Side-chain recognition of Doc toxin by an antibody Fv

The binder covers a mostly helical surface of Doc, the bacterial death on curing toxin, where aromatic and aliphatic side chains lie beside glutamates and the N-terminal loop.

Target sequence: MPSIELHPDIYHEVSEAYRWYESKTTGLGEDFLNELESAFALIVELPDTWPVLSNSFRRYLLKRFPYGIIYKINKDQIFIVAVMHLSREPYYWRNRA

Starting Fv: VH: QVQLLESGGGLVQPGGSLRLSCAASGFVLQNYSMSWVRQAPGKGLEWVSGIDWLIDKSYYADSVKGRFTISRDNSKNTLYLQMNSLRAEDTAVYYCARPKSIVRSSSPLAYWGQGTLVTVSS VL: QSVLTQPPSASGTPGQRVTISCSGSSSNSGSSSVSWYQQLPGTAPKLLIYKNNERPSGVPDRFSGSKSGTSASLAISGLQSEDEADYYCSAYDRSRHSYVFGGGTKLTVL

A model of the two together, with the target as the first chain:
């Protein structure tokens, strides 16, 4: 299976989202992490499945949470560029690629 | 391919301290929620500690909470277990373990090191 | 704390089918998915079954798992002498963010 690599800023993005959801309801942050991790596994397994957003970047949309995963495929690697709240400015992550 | 190599075990007196290391190769340690699991001589497996890969939170079994600290150095691809205030009941082989996938809620511990023995005795 | 209960021992003769039980007694995280590990003497545990009934690559199909409610079972058909080992069931407890292991079952092949 291809390897997965995350841009360093994603850890901060995810930690902020986790804390926010846990502050709203105990366990909601865990639900967010579980869906996010399942999405990463699906992207690794089926990397060509989700729509091309622009310039070879693809976007996977979470079902329960207003977040998208921006990624690209490099040979045998999946590079996760952003875990993006959908209300943020589009392409704020472009310097990460 | 995937390899985990524990080190740092040994003989220590009650109340002493040891730091265990787990050198990971064949994968990026930062991408997985790693665990320490121990096994006392002639006994079963006991999960000891884990660290979340995404949110950098650490979790501990009640038996070690407050005495043990899990940490990692992602630049060295190495996991650590700092063990303080050691007791005789902490005597065990300590294993470093990695889940099969990054989905931790349904992901079993698929990769294990060979273990390192910690003996706490006067 | 979540507890998974296994019989301390089991036995069978070559070619026989043997089952090892694993009983959960409380709310083990919402996942309730059970894994099984084989541990040969002097070695680290090896993943044998995950997601109740799935086998990792390289595990023979004579090993099978099942789960009903809070009880899980490992079945070994066509028992062989190399199956003599300790077997552990395990589950992830979401509320405690931890893995739970059963006490282990020592399988003897007569």
């Amino acid at each position: 299976m291809p390897s997965i690599e995350l841009h360093p800023d994603i850890y901060h993005e995810v930690s902020e989202a986790y804390r926010w959801y846990e502050s709203k309801t105990t366990g909601l942050g865990e639900d967010f992490l579980n869906e996010l991790e399942s999405a990463f596994a699906l992207i690794v397994e089926l990397p060509d499945t989700w729509p091309v957003l622009s310039n070879s970047f693809r976007r996977y949309l979470l079902k329960r949470f207003p977040y998208g995963i921006i990624y690209k495929i490099n040979k045998d690697q999946i590079f996760i560029v952003a875990v993006m709240h959908l209300s943020r400015e589009p392409y704020y992550w472009r310097n990460r690629a | 391919q995937v390899q985990l190599l524990e080190s740092g075990g040994g003989l220590v007196q009650p109340g002493g301290s040891l730091r265990l290391s787990c050198a990971a190769s064949g994968f990026v340690l930062q991408n997985y929620s790693m665990s320490w699991v121990r096994q006392a001589p002639g006994k079963g497996l006991e999960w000891v500690s884990g660290i979340d890969w995404l949110i950098d939170k650490s979790y501990y079994a009640d038996s070690v909470k407050g005495r043990f600290t899990i940490s990692r150095d992602n630049s060295k691809n190495t996991l650590y277990l700092q063990m303080n205030s050691l007791r005789a009941e902490d005597t065990a082989v300590y294993y470093c373990a990695r889940p099969k996938s990054i989905v931790r809620s349904s992901s079993p511990l698929a990769y294990w090191g060979q273990g390192t023995l910690v003996t706490v005795s006067s | 704390q979540s507890v998974l209960t296994q019989p301390p021992s089991a036995s069978g003769t070559p070619g026989q089918r043997v089952t090892i039980s694993c009983s959960g007694s409380s709310s083990n995280s919402g996942s309730s998915s059970v894994s099984w590990y084989q541990q040969l003497p002097g070695t680290a545990p090896k993943l044998l079954i995950y997601k109740n009934n799935e086998r990792p690559s390289g595990v023979p199909d004579r090993f099978s798992g099942s789960k009903s409610g809070t009880s899980a079972s490992l079945a070994i058909s066509g028992l062989q002498s190399e199956d003599e080992a300790d077997y552990y069931c395990s589950a992830y407890d979401r509320s405690r963010h931890s893995y739970v292991f059963g006490g282990g079952t020592k399988l003897t092949v007569l």

Every structure and outcome here is a computer prediction, and none comes from the laboratory. Binder residues are marked VH or VL and numbered sequentially along each chain, without antibody numbering conventions; unmarked residues belong to Doc. Each mutant is compared with the baseline, the best design up to that point.

1. VH R104->K swaps a CDR-H3 arginine that forms salt bridges with E30 and E37 and a backbone hydrogen bond to E37. The predicted interface is likely worse than the baseline's. No reliable pose emerges. Lysine keeps the charge, so arginine's reach and broad guanidinium group may matter.

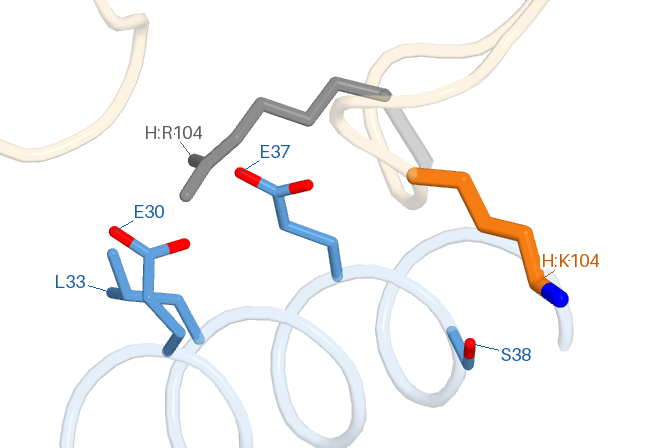
VH R104->K, overlaid on the earlier pose near E30, E37 and S38, with the old side chain gray, the new one orange and Doc residues blue. Each close-up shows one of several predicted models, with close polar atoms joined by dashes; the text counts only contacts that most of the models share.

2. VH S105->A changes a serine that grazes N34. Should the binder carry this swap, its affinity is predicted to fall. Alanine makes no lasting contact with Doc. The hydroxyl may be useful, though so faint a contact hardly explains the loss.

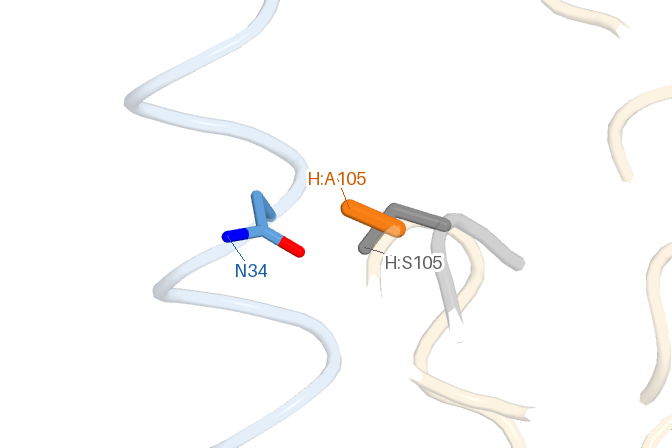
VH S105->A beside N34.

3. VH V103->S replaces a valine resting against E37 and S38. With serine, the modelled complex seems about as tightly bound, and the baseline stays. Serine only brushes those residues, and VH W53 loses its hydrogen bond to E37. Neither the packing nor that bond appears decisive.

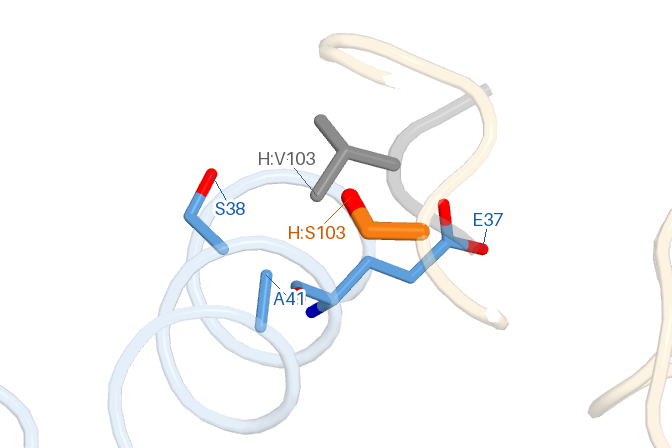
VH V103->S with E37, S38 and A41.

4. VH W53->V, VH I55->W and VH V103->H come together. The tryptophan lies against L6 and F40 and hydrogen-bonds to E37, the isoleucine meets Y18 and L33, and the valine meets E37 and S38. This mutant's computed interface is likely poorer than the baseline's. Its placement is uncertain. Shrinking one hydrophobic side chain while enlarging another may spoil the fit, but no swap can be singled out.

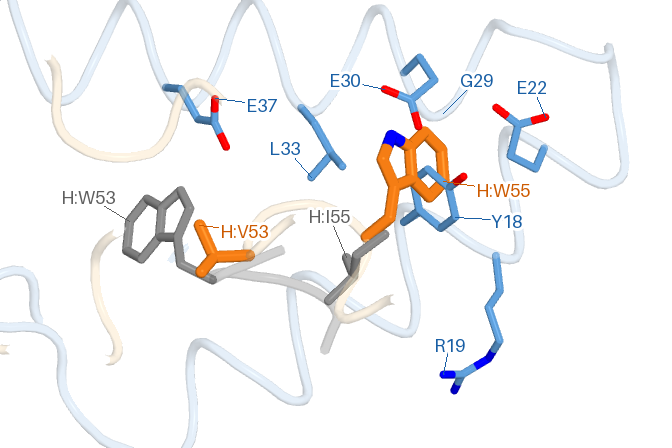
VH I55->W and VH W53->V, overlaid on the earlier pose near Y18, L33 and E37.

5. VH Q30->Y, VH I102->Y and VH V103->H put rings in place of residues touching Y11, F40, and E37 and S38, respectively. If the binder carries all three, its affinity is expected to drop. VH Y30 has no stable contact, VH Y102 meets I4 instead of F40, and VH H103 keeps the valine's partners while adding a hydrogen bond to S38. That bond may not repay the lost aromatic contacts.

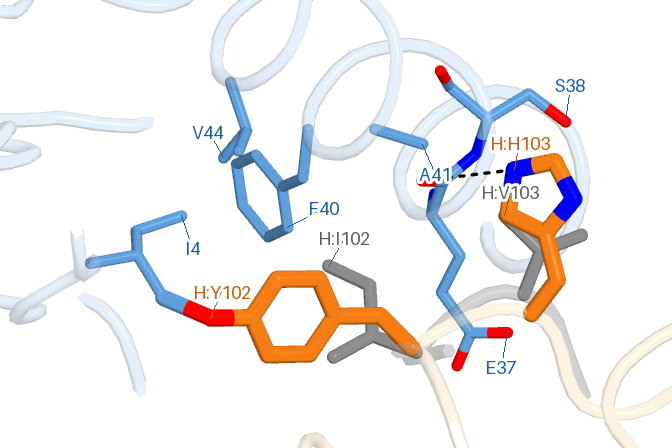
VH V103->H and VH I102->Y with I4, E37, S38 and F40.

6. VH W53->D, VH R104->Y and VH S105->T alter the tryptophan on L6 and F40, the arginine paired with E30 and E37, and the serine near N34. With these swaps, the modelled complex seems far more loosely bound. No dependable pose is found. Removing a large hydrophobic ring while making the binder more negative plausibly suits this oily, acidic surface badly.

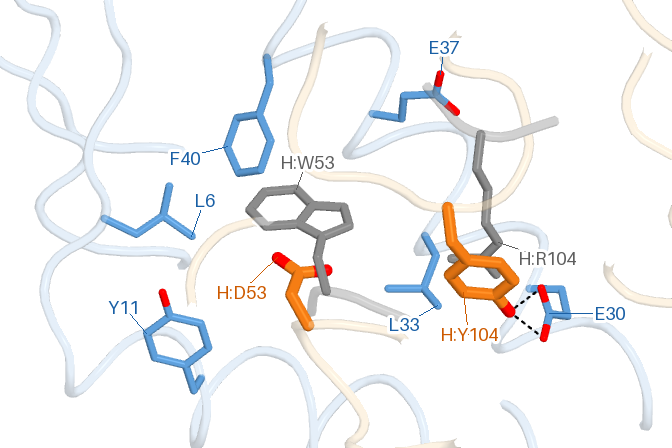
VH R104->Y and VH W53->D with L6, E30, E37 and F40.

7. VH I55->E, VH R104->L and VH S105->E replace the isoleucine on Y18 and L33, the salt-bridging arginine and the serine beside N34. The predicted interface is likely much worse than the baseline's. The binder finds no settled position. Adding carboxylates and removing a positive charge probably sets it against Doc's glutamates.

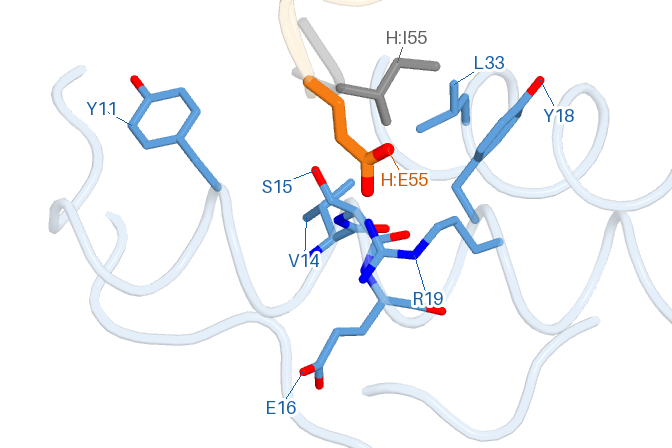
VH I55->E, overlaid on the earlier pose near V14, Y18 and L33.

8. VH I55->E now stands alone, again replacing the contact with Y18 and L33. Should the binder carry just this swap, its predicted affinity falls. The pose is again unreliable, probably because a carboxylate is costly to bury against hydrophobic residues. The loss is smaller than in the previous mutant, suggesting that the CDR-H3 swaps added harm there.

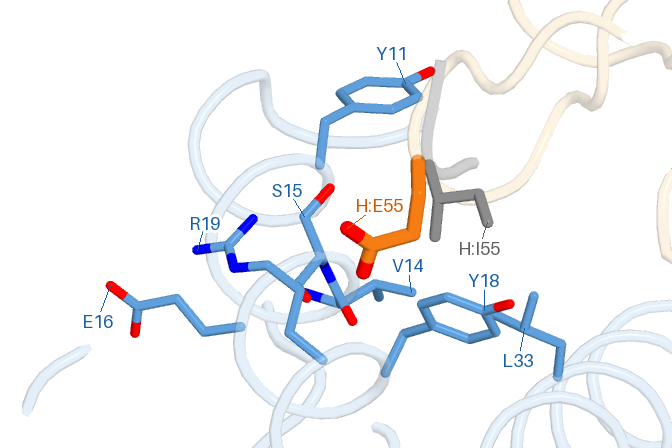
The lone VH I55->E swap, overlaid on the earlier pose near V14, Y18 and L33.

9. VH N31->M changes a CDR-H1 asparagine that nestles against I4 and hydrogen-bonds to its backbone and to Y11. With methionine, the computed complex seems less tightly bound. No trustworthy arrangement results. Methionine cannot reproduce the amide's hydrogen bonds, which may help position the binder.

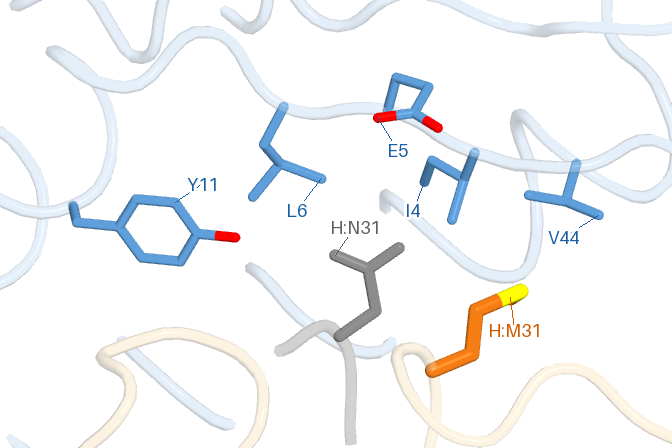
VH N31->M with I4, L6 and Y11.

10. VH D52->R reverses the charge of a CDR-H2 aspartate lying close to E37. The predicted interface is likely better, and this mutant becomes the baseline. Arginine forms salt bridges with E30 and E37, lies along L33 and hydrogen-bonds to N34, so attraction presumably replaces repulsion. The pose also shifts: VH Y59 gains a hydrogen bond to E30, VH W53 trades L6 for L36, and VH I102 leaves F40. VH N31 reaches L6 but loses its bond to the I4 backbone.

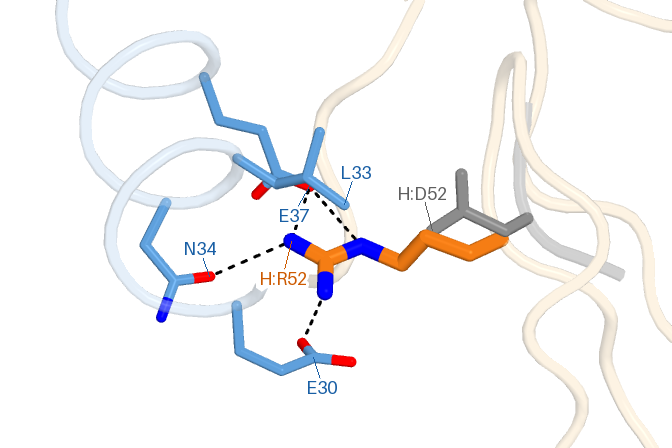
VH D52->R with E30, L33, N34 and E37.

11. VH Q30->D, VH L54->F and VH S105->E are combined. In the baseline, the glutamine rests on Y11, the leucine contacts L6, Y11 and V14, and the serine hydrogen-bonds to E37 through backbone and side chain. Should the binder carry this set, its affinity is expected to decline. VH D30 only skims Y11, VH F54 and VH N31 lose L6, and VH E105 puts a negative charge beside E37. Repulsion and poorer packing may both contribute.

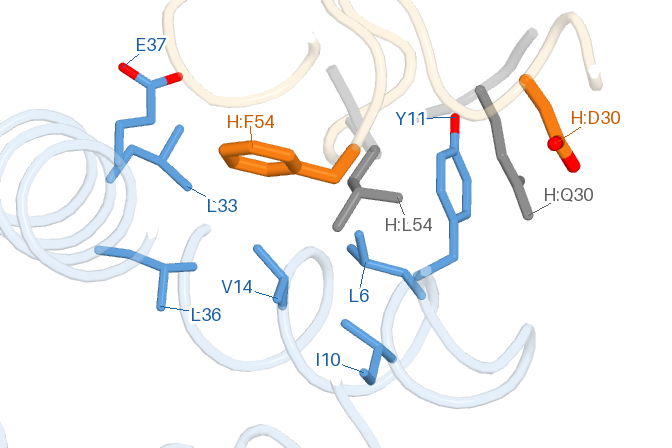
VH L54->F and VH Q30->D with L6, Y11 and V14.

12. VH K57->L, VH S105->T and VL R94->P change a lysine grazing Y18 and E30, the serine bonded to E37, and an arginine that initially paired with D31 but now has no stable partner. With these swaps, the modelled complex seems more tightly bound, and all three enter the baseline. Leucine settles against Y18, threonine keeps the bonds to E37 while also packing against it, and proline makes no persistent contact. The added packing is a plausible cause, though no swap is isolated.

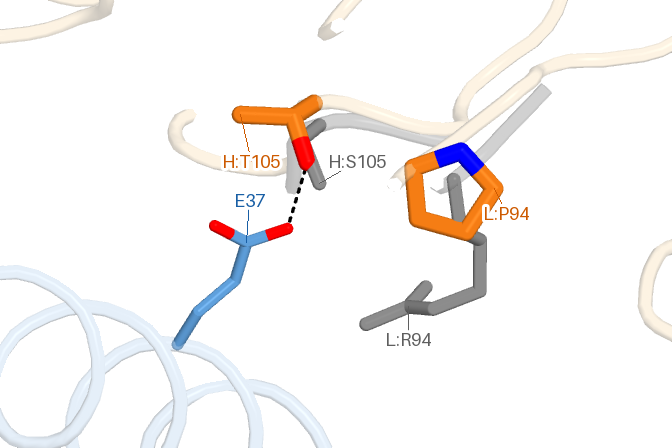
VH S105->T and VL R94->P, with E37 drawn.

13. VH R52->H swaps the arginine that now contacts L33, hydrogen-bonds to N34 and pairs with E37. The computed interface is likely worse than the baseline's. Histidine keeps L33 but loses N34 and offers E37 only a hydrogen bond. VH W53 returns to L6 from L36 and E37, and VH T105 stops packing against E37. Shorter and mostly neutral, histidine probably complements the acidic patch less well.

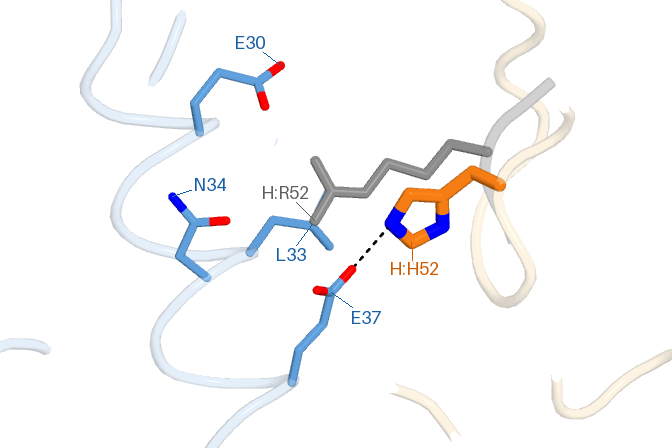
VH R52->H with E30, L33, N34 and E37.

14. VL N28->K changes a CDR-L1 asparagine with no lasting contact to Doc. Should the binder carry it, its predicted affinity holds steady, so the swap is not kept. Lysine also finds no partner, suggesting that added positive charge needs an acid within reach.

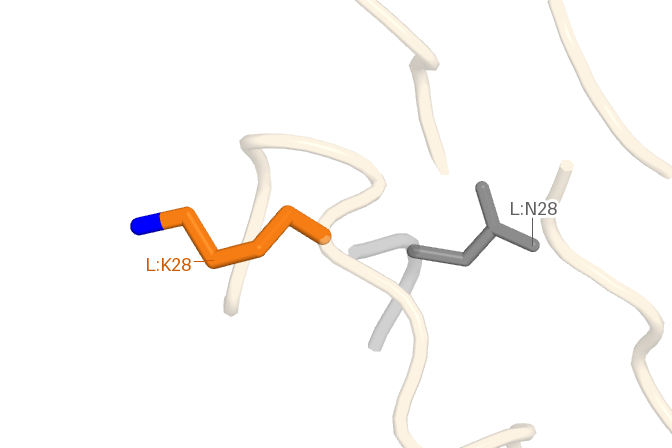
VL N28->K, with the old binder overlaid on the new pose and no Doc residue close enough to draw.

15. VH Q30->K replaces the glutamine resting on Y11. With lysine, the modelled complex seems more loosely bound. The new side chain hardly reaches Y11. Tyrosine and aspartate also weakened this contact in combined mutants, so glutamine's neutral amide may fit best among those tried.

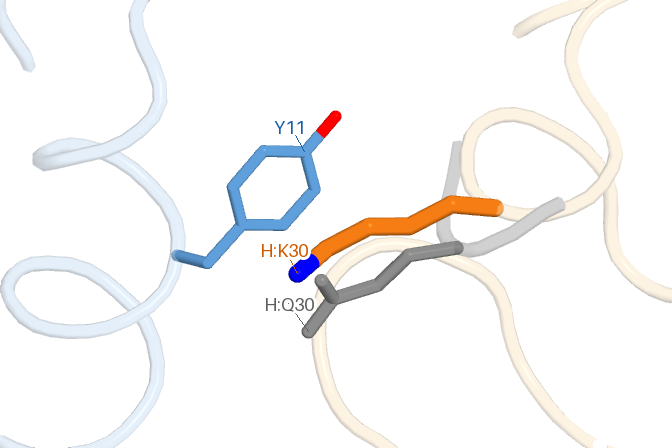
VH Q30->K beside Y11.

16. VH L29->F enlarges a CDR-H1 residue that has no stable contact with Doc. The predicted interface is likely far better, and the swap is kept. Phenylalanine makes no lasting contact either, yet the pose shifts. VH V28 gains M1 and S3, and VH N31 recovers its bond to the I4 backbone, while VH W53 leaves L36 and E37 and VH L54 leaves Y11. The ring may reshape CDR-H1 from within, an indirect effect that the contacts cannot confirm.

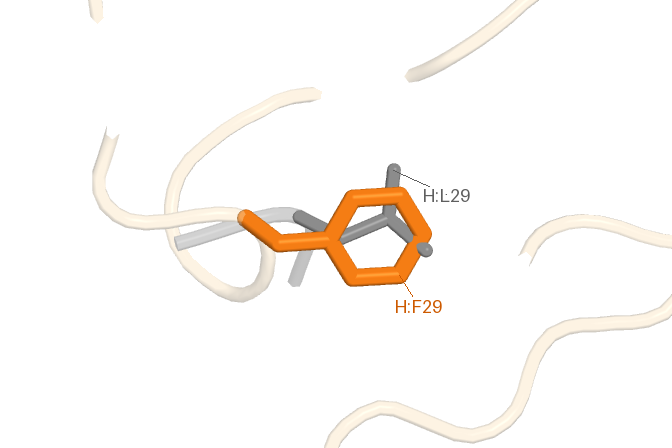
VH L29->F, with the old binder overlaid on the new pose and no Doc residue close enough to draw.

This last mutant is the best overall, combining VH L29->F, VH D52->R, VH K57->L, VH S105->T and VL R94->P. Its interface is confidently modelled and predicted to be far better than the starting one.

Final Fv: VH: QVQLLESGGGLVQPGGSLRLSCAASGFVFQNYSMSWVRQAPGKGLEWVSGIRWLIDLSYYADSVKGRFTISRDNSKNTLYLQMNSLRAEDTAVYYCARPKSIVRTSSPLAYWGQGTLVTVSS VL: QSVLTQPPSASGTPGQRVTISCSGSSSNSGSSSVSWYQQLPGTAPKLLIYKNNERPSGVPDRFSGSKSGTSASLAISGLQSEDEADYYCSAYDPSRHSYVFGGGTKLTVL

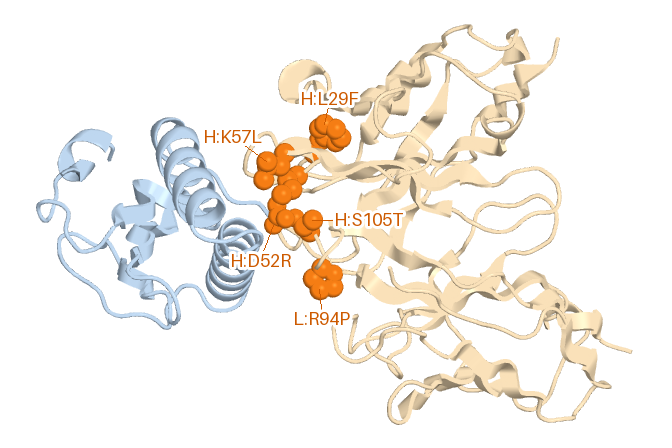
The final complex, with Doc pale blue, the binder pale orange and side chains that differ from the start as orange spheres.

Against Doc, the predictions favor a long positive side chain at VH R52, facing E30 and E37, with hydroxyl-bearing VH Y59 and VH T105 hydrogen-bonding to those same acids. They favor hydrophobic cover beside this patch: VH W53 on I4, L6 and F40, VH L54 on V14, L36 and F40, and VH I55 and VH L57 around Y18. At the N-terminal loop, they favor the VH N31 amide bonded to the I4 backbone, with aromatic VH F29 apparently supporting it. VH Q30 and VH R104 are worth retaining, although the arginine ends up against S38 and A41 instead of the glutamates. VH V103 tolerates serine in the starting pose.

The predictions disfavor carboxylates near E37 or against Y18 and L33, the loss of hydrogen-bonding side chains at VH N31 and VH T105, and substitutes that only approximate arginine's reach and charge.